# Mutations in a minibinder against RecX

The target is regulatory protein RecX from Gammaproteobacteria.

Target sequence: MAKRETGCQTESEVYATAVGLLARREHSQRELETKLKTRGVMPELIESVLNRLVDERLQSDERFAEAYLRQRSGKGYGPRRIVAELRERGVDDALVSAQFREAVAQGEIDWYERAASVYSKKFGDRPIEDMKERAKRMRFLQYRGFDHDHIAVVLEGE

Starting binder sequence: EEEVTITFKDDKGKEKTVTLPAKEFEEEEDPEENTLVGVFELEEKEYMAIVKDEDDEIRIFVIELQ

The two are predicted to dock like this:
């Protein structure tokens, strides 16, 4: 379908495209900017549409960060990875820190409990038989983005 | 052969650049992630480079391994 190129050139069409993206999920402002830029939209028009979406509260980095943290932690990713993902999507560091602090303070996320759950799903009750296996299991949790403290507690309970 | 050049900021905010052979990257276990992961060392620290294909966009970022 050839509609991708012609549908992103007027303000009305660009706005409709962005609203369509937001209807599927929250987006950070940087995510929307990048998606519109990739579709060939001129920078001034991107800025105008994004300002309108923010003013109308259709786009919010705060809602995006909250939803993203919930979704990614629920998939078993740890804090270091989620922080990096949010930063790459352009979310301000202060906002990221606030979302993580709030989730822990409200008891929505316990990172030690999350690391143990991910470990159990991957390795079950199988004992660690040598140092090579231990290193493999540490590496898996590192790749998921858990902190050293989380990983150390999980491996001690093994 | 093919190489991937990655620019990232370290924990002090300093910009760093590394170039890795494409063969150093492996697919992440969860296929829904559409993600390649490569591990490298720079200045005695170990890092994971992540290349993710999402929504017609390639995202590249780096996490320090602890």
């Amino acid at each position: 379908m050839a509609k991708r190129e012609t549908g992103c050139q007027t303000e009305s069409e660009v706005y409709a495209t962005a609203v369509g993206l937001l209807a599927r999920r929250e987006h950070s402002q940087r995510e929307l900017e990048t998606k519109l830029k990739t579709r060939g939209v001129m920078p001034e028009l991107i800025e105008s549409v994004l300002n309108r979406l923010v003013d109308e509260r259709l786009q919010s980095d705060e809602r995006f960060a909250e939803a993203y943290l919930r979704q990614r932690s629920g998939k078993g990713y740890g804090p270091r990875r989620i922080v990096a993902e949010l930063r790459e999507r352009g979310v301000d560091d202060a906002l990221v820190s606030a979302q993580f602090r709030e989730a822990v303070a409200q008891g929505e996320i316990d990172w030690y409990e999350r690391a143990a759950s991910v470990y159990s799903k991957k390795f079950g009750d199988r004992p660690i038989e040598d140092m090579k296996e231990r290193a493999k299991r540490m590496r898996f949790l590192q790749y998921r983005g858990f902190d050293h403290d989380h990983i150390a507690v999980v491996l001690e309970g093994e | 052969e093919e190489e991937v050049t990655i620019t990232f900021k370290d924990d002090k905010g300093k910009e760093k650049t590394v170039t890795l052979p494409a063969k150093e990257f492996e697919e992440e276990e969860d296929p829904e992630e559409n993600t390649l992961v490569g591990v490298f060392e720079l200045e005695e620290k170990e890092y994971m480079a992540i290349v993710k294909d999402e929504d017609d966009e390639i995202r590249i970022f780096v996490i320090e391994l602890q």

All structures and outcomes here are computed predictions of the interface, untested by experiment.

## Trial 1: R59E/E64Q

Binder Arg59, on strand 5, forms salt bridges with target Glu31 and Glu88 but sits near the like-charged Arg89. Binder Glu64 makes a backbone hydrogen bond to target Arg80. The pair of mutations is predicted to be deleterious and is dropped.

Glu59 pairs with target Arg89 instead of the glutamates, while Gln64 keeps the backbone bond. Either the lost salt bridges or the lost charge at position 64 could be responsible.

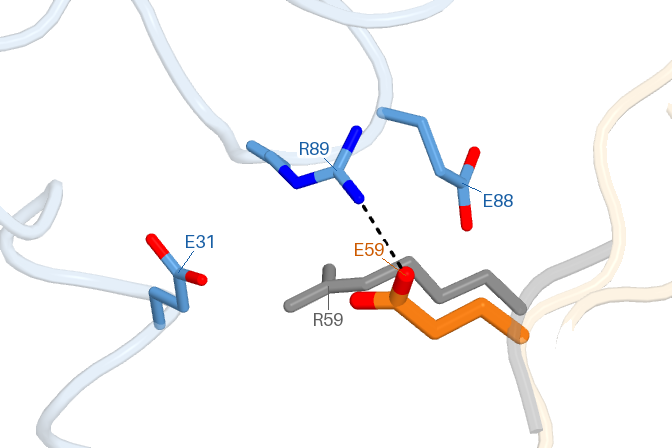
R59E is shown with the old side chain in gray, the new one in orange, and target Glu31, Glu88 and Arg89 in blue. Only one of the repeated predictions is pictured each time, with dashes for its possible hydrogen bonds; some don't hold up in repeat predictions, and the text doesn't count them.

## Trial 2: D55Y/F61T

Binder loop residue Asp55 pairs with target Arg25 and Lys35, and Phe61 on strand 5 rests against target Ala84, Glu85 and Glu88. The combination is computed to be neutral, so the parent sequence stands.

Tyr55 finds no stable partner, although binder Asp56 now contacts target Lys35. Thr61 still reaches target Ala84 and Glu85. These contacts may cushion the losses.

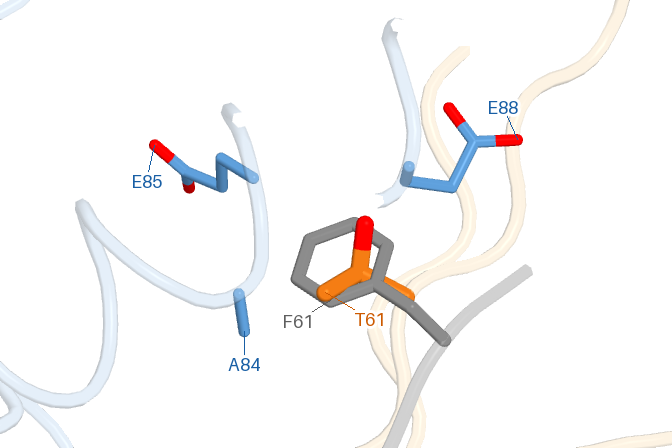
F61T is shown with target Ala84, Glu85 and Glu88.

## Trial 3: F61N

Binder Phe61, lying across target Ala84, Glu85 and Glu88, now changes alone. The modelled interface deteriorates sharply, and phenylalanine stays.

Of that helical patch, Asn61 touches only Glu88. The position probably needs some nonpolar surface against Ala84 and Glu85, which a phenyl ring or threonine's methyl group supplies better than an amide.

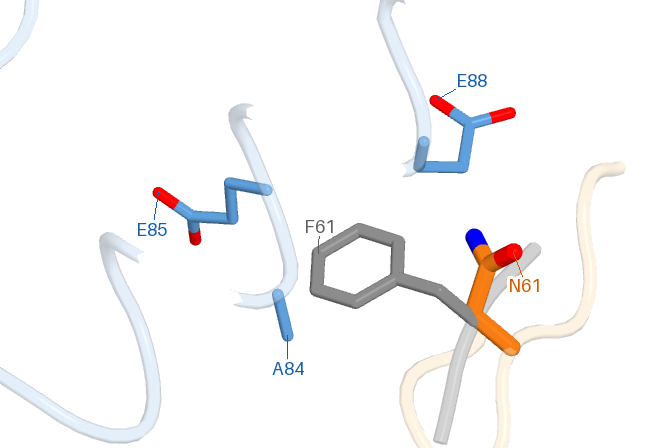
F61N is shown with target Ala84, Glu85 and Glu88.

## Trial 4: G38A

Gly38, on binder strand 3, has no persistent contact with the target. Alanine is favored by the calculation and enters the parent sequence.

Ala38 makes no lasting contact either. Elsewhere, binder Asp11 gains a salt bridge with target Arg80 and binder Gln66 settles against target His148, while binder Ile63 leaves target Ala84. The benefit seems indirect, perhaps because replacing a flexible glycine steadies the sheet.

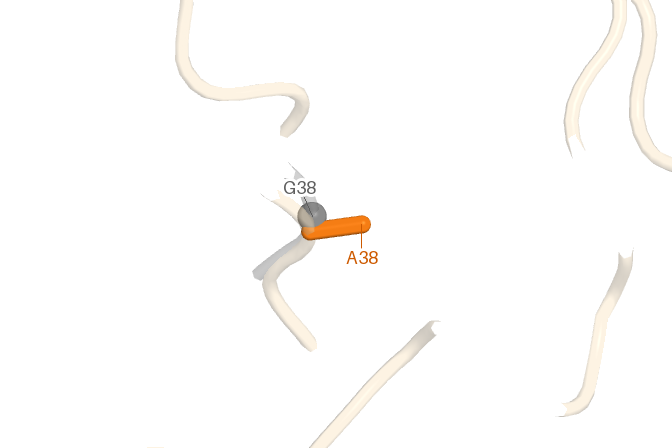
G38A is shown, with no target residue near enough to draw.

## Trial 5: D30I

In the new parent sequence, binder loop residue Asp30 only grazes target Tyr77. The mutation is computed to be unfavorable and is discarded.

Ile30 lies against target Tyr77 and Arg144. The added packing apparently fails to repay the removal of a negative charge near a basic surface.

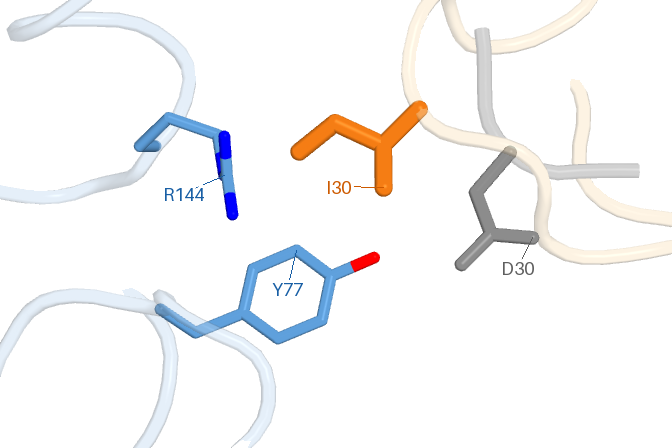
D30I is shown with target Tyr77 and Arg144.

## Trial 6: K52Y

Lys52, on binder strand 4, places its positive charge near target Arg72. The calculation disfavors tyrosine, so lysine remains.

Tyr52 just brushes target Arg89, and binder Arg59 loses its packing against target Glu88 and Arg89. The bulky ring may disturb the neighboring strand enough to outweigh any relief from repulsion.

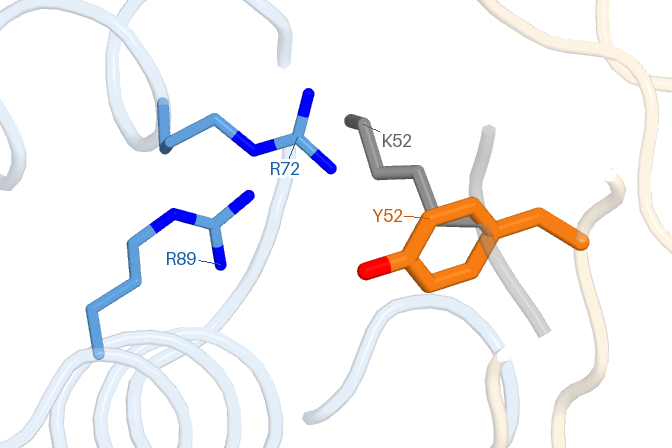
K52Y is shown with target Arg72 and Arg89.

## Trial 7: D11E

Asp11, in a binder loop, forms a salt bridge with target Arg80. Lengthening it is predicted to be neutral, and the parent sequence is unchanged.

Glu11 makes the same bridge, suggesting that the loop accommodates either acid.

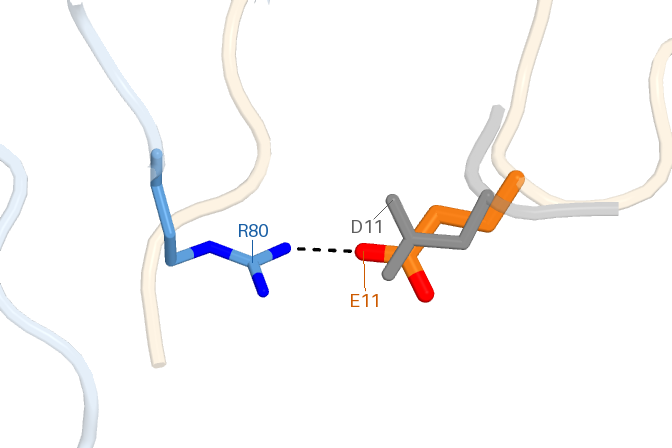
D11E is shown with target Arg80.

## Trial 8: E28D/Q66S

Binder loop residue Glu28 pairs with target Arg81, while the binder's terminal Gln66 lies against target Arg80 and His148. With both shortened, the modelled interface deteriorates, and neither mutation is kept.

Asp28 preserves the salt bridge, but Ser66 scarcely reaches target Arg80. Binder Asp11 and Leu65 also lose their respective contacts with target Arg80 and Tyr143. Reduced packing at the terminus is a plausible cause, although the mutations are not tested separately.

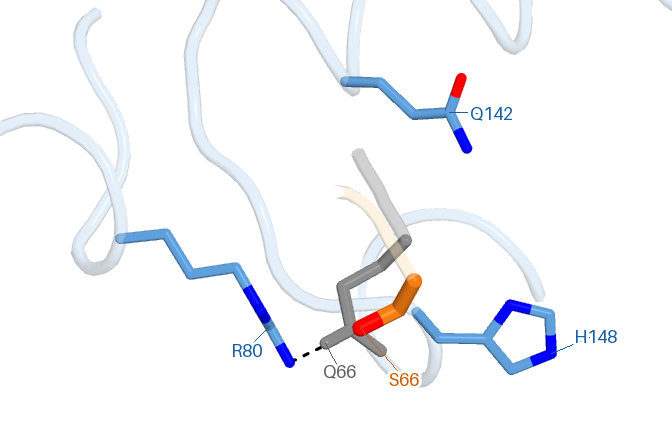
Q66S is shown with target Arg80, Gln142 and His148.

## Trial 9: E64K

This mutation reverses the charge of binder Glu64, which has a backbone hydrogen bond to target Arg80. It is predicted to be deleterious and is not retained.

The backbone bond survives, but binder Asp11 and Gln66 disengage from target Arg80, and Gln66 no longer rests against target His148. A positive charge beside Arg80 probably unsettles this cluster.

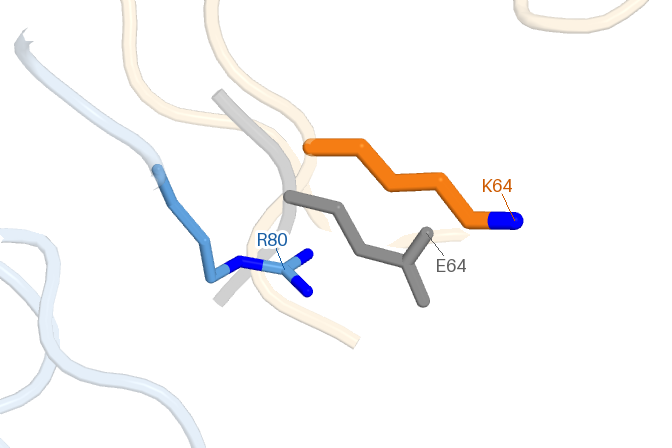
E64K is shown with target Arg80.

## Trial 10: E33Y

Binder loop residue Glu33 forms a salt bridge with target Arg72 and leans on target Tyr77. The modelled interface is of about equal quality with tyrosine, and the parent sequence stands.

Tyr33 has no consistent target partner, which suggests that the glutamate's contacts contribute little overall.

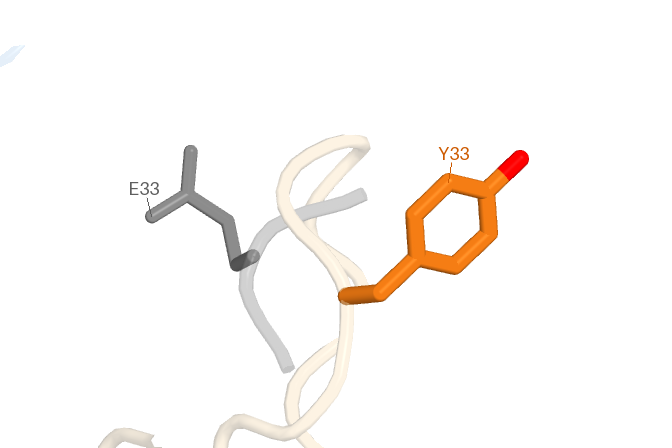
E33Y is shown with the old binder superimposed on the new pose and no target residue near enough to draw.

## Trial 11: I50V

Ile50, on binder strand 4, sits against target Arg81. Trimming it to valine is computed to be neutral and is not carried forward.

Val50 only skims that arginine, so close packing here appears dispensable.

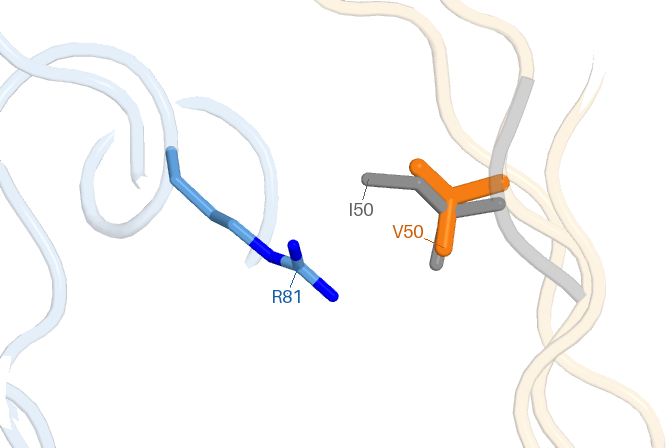
I50V is shown with target Arg81.

## Trial 12: T35I/I50L

Thr35, on binder strand 3, lightly touches target Arg81, which binder Ile50 contacts more fully. The double mutation is disfavored by the calculation and set aside.

Both new side chains meet target Tyr143, as do binder Glu28 and Asp30. Binder Val39 and Leu65 lose that ring, and Glu28 gives up its salt bridge with target Arg81. The new contacts seem to displace a better arrangement, though neither mutation can be singled out.

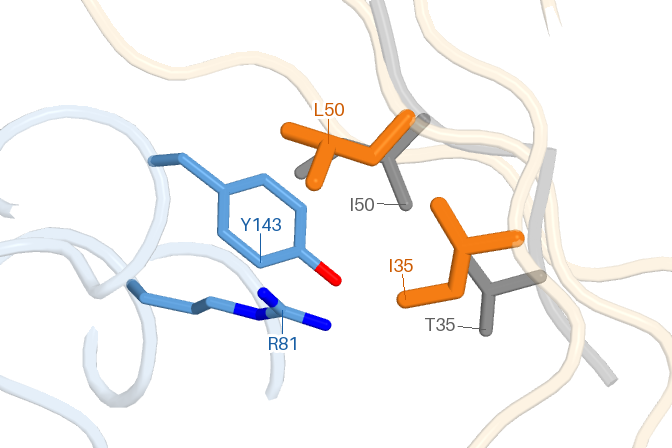
T35I/I50L is shown with target Arg81 and Tyr143.

## Trial 13: R59H

Binder Arg59 bridges to target Glu31 and Glu88 while lying close to the positive target residues Arg25 and Arg89. Histidine is predicted to be beneficial and joins G38A in the parent sequence.

His59 stays against target Glu88 and Arg89, with neither the salt bridges nor the like-charge contacts. A largely uncharged ring may suit this mixed patch by retaining packing without repulsion. Glu59 in trial 1 lacks that packing.

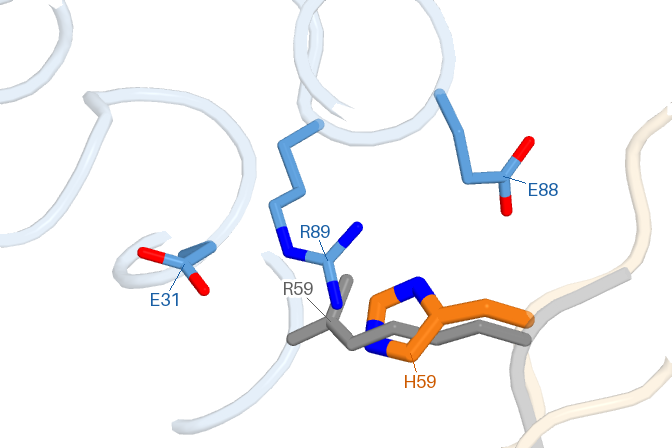
R59H is shown with target Glu31, Glu88 and Arg89.

## Trial 14: E57L/I60K

On binder strand 5, Glu57 contacts target Thr34, and Ile60 grazes target Glu88. The modelled interface improves, and both mutations are carried forward.

Leu57 spreads across target Glu31, Thr34 and Lys35, whereas Lys60 remains marginal. Binder Glu32 engages target Arg72 and Tyr77 as binder Glu33 leaves Tyr77, and binder Asp11 loses target Arg80. Leucine plausibly covers the nonpolar parts of its target neighbors while removing an acid near Glu31, but its contribution is not isolated.

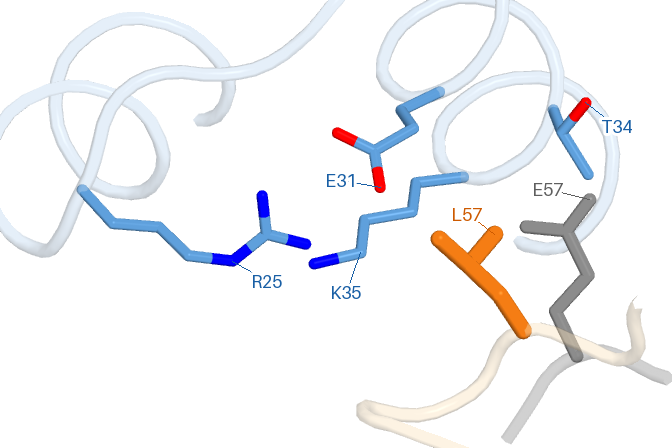
E57L is shown with target Arg25, Glu31, Thr34 and Lys35.

## Trial 15: L20M

Leu20, on binder strand 2, has no lasting contact with the target. Methionine is computed to be strongly unfavorable, and leucine stays.

The variant cannot be placed reliably on the target, so contacts do not explain the result. A disturbance of the binder's own fold is one possibility.

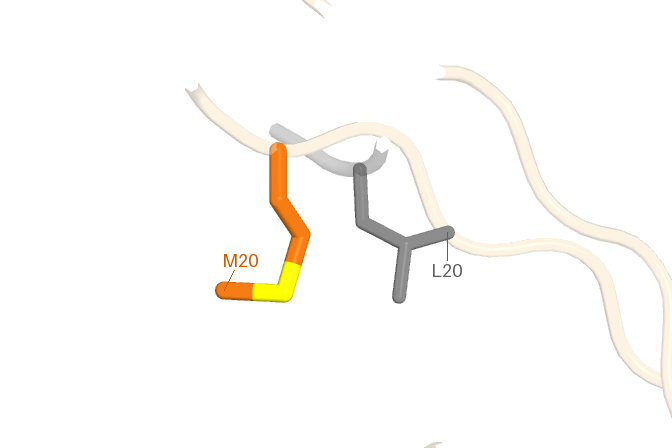
L20M is shown with the variant superimposed on the earlier design's pose and no target residue near enough to draw.

## Trial 16: D53N

Asp53, on binder strand 4, lacks a regular target partner. Its amide counterpart is predicted to be neutral and is not adopted.

Asn53 also stays unengaged. Among other shifts, binder Glu32 loses its bonds to target Arg72 and Tyr77, binder Glu33 returns to Tyr77, and binder Lys60 gains a backbone hydrogen bond to target Glu88. These changes may roughly cancel.

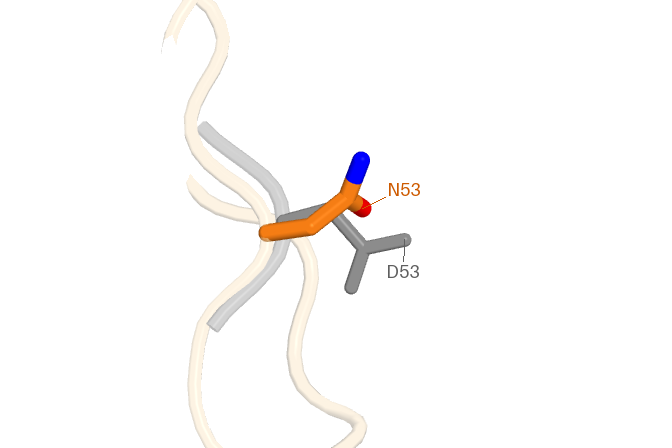
D53N is shown, with no target residue near enough to draw.

## Final design: G38A/E57L/R59H/I60K

The best design is the one from trial 14. Its interface is predicted with confidence and is computed to be far better than the starting one.

Final binder sequence: EEEVTITFKDDKGKEKTVTLPAKEFEEEEDPEENTLVAVFELEEKEYMAIVKDEDDLIHKFVIELQ

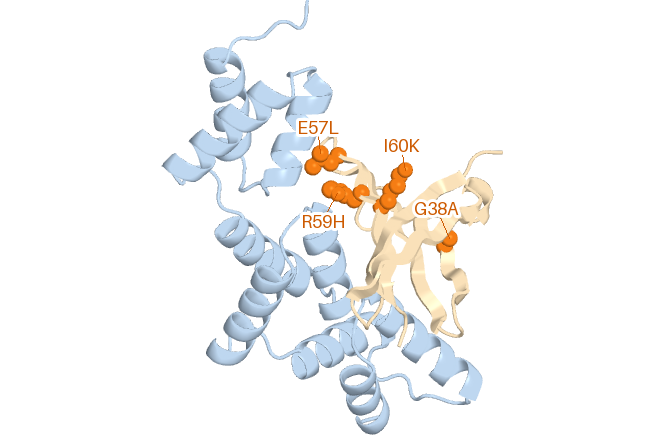
The final complex is shown with the target in pale blue, the binder in pale orange and the mutated side chains as orange spheres.

## What the predictions favor against RecX

The predictions favor acidic binder residues facing this largely basic site. In the final model, Glu28 pairs with target Arg81, Asp30 with Arg144, Glu32 with Arg72, Glu46 with Arg139, Glu54 with Arg89 and Glu64 with Arg80. Some salt bridges appear expendable, including those of binder Glu33 and Asp55.

Binder strand 5 carries much of the packing. The calculation prefers a largely uncharged histidine at 59 against target Glu88 and Arg89, and leucine at 57, tested only alongside Lys60, over target Glu31, Thr34 and Lys35. Position 61 appears to need nonpolar surface against target Ala84 and Glu85. Hydrophobic binder residues Val39, Met48 and Leu65 surround target Tyr143, and the long side chain of binder Gln66 reaches target Arg80. Away from the interface, binder Ala38 and Leu20 are preferred.

The predictions argue most strongly against Asn61 and Met20 in the binder. They also disfavor a positive charge at 64, isoleucine at 30, tyrosine at 52, and the combinations R59E/E64Q, E28D/Q66S and T35I/I50L.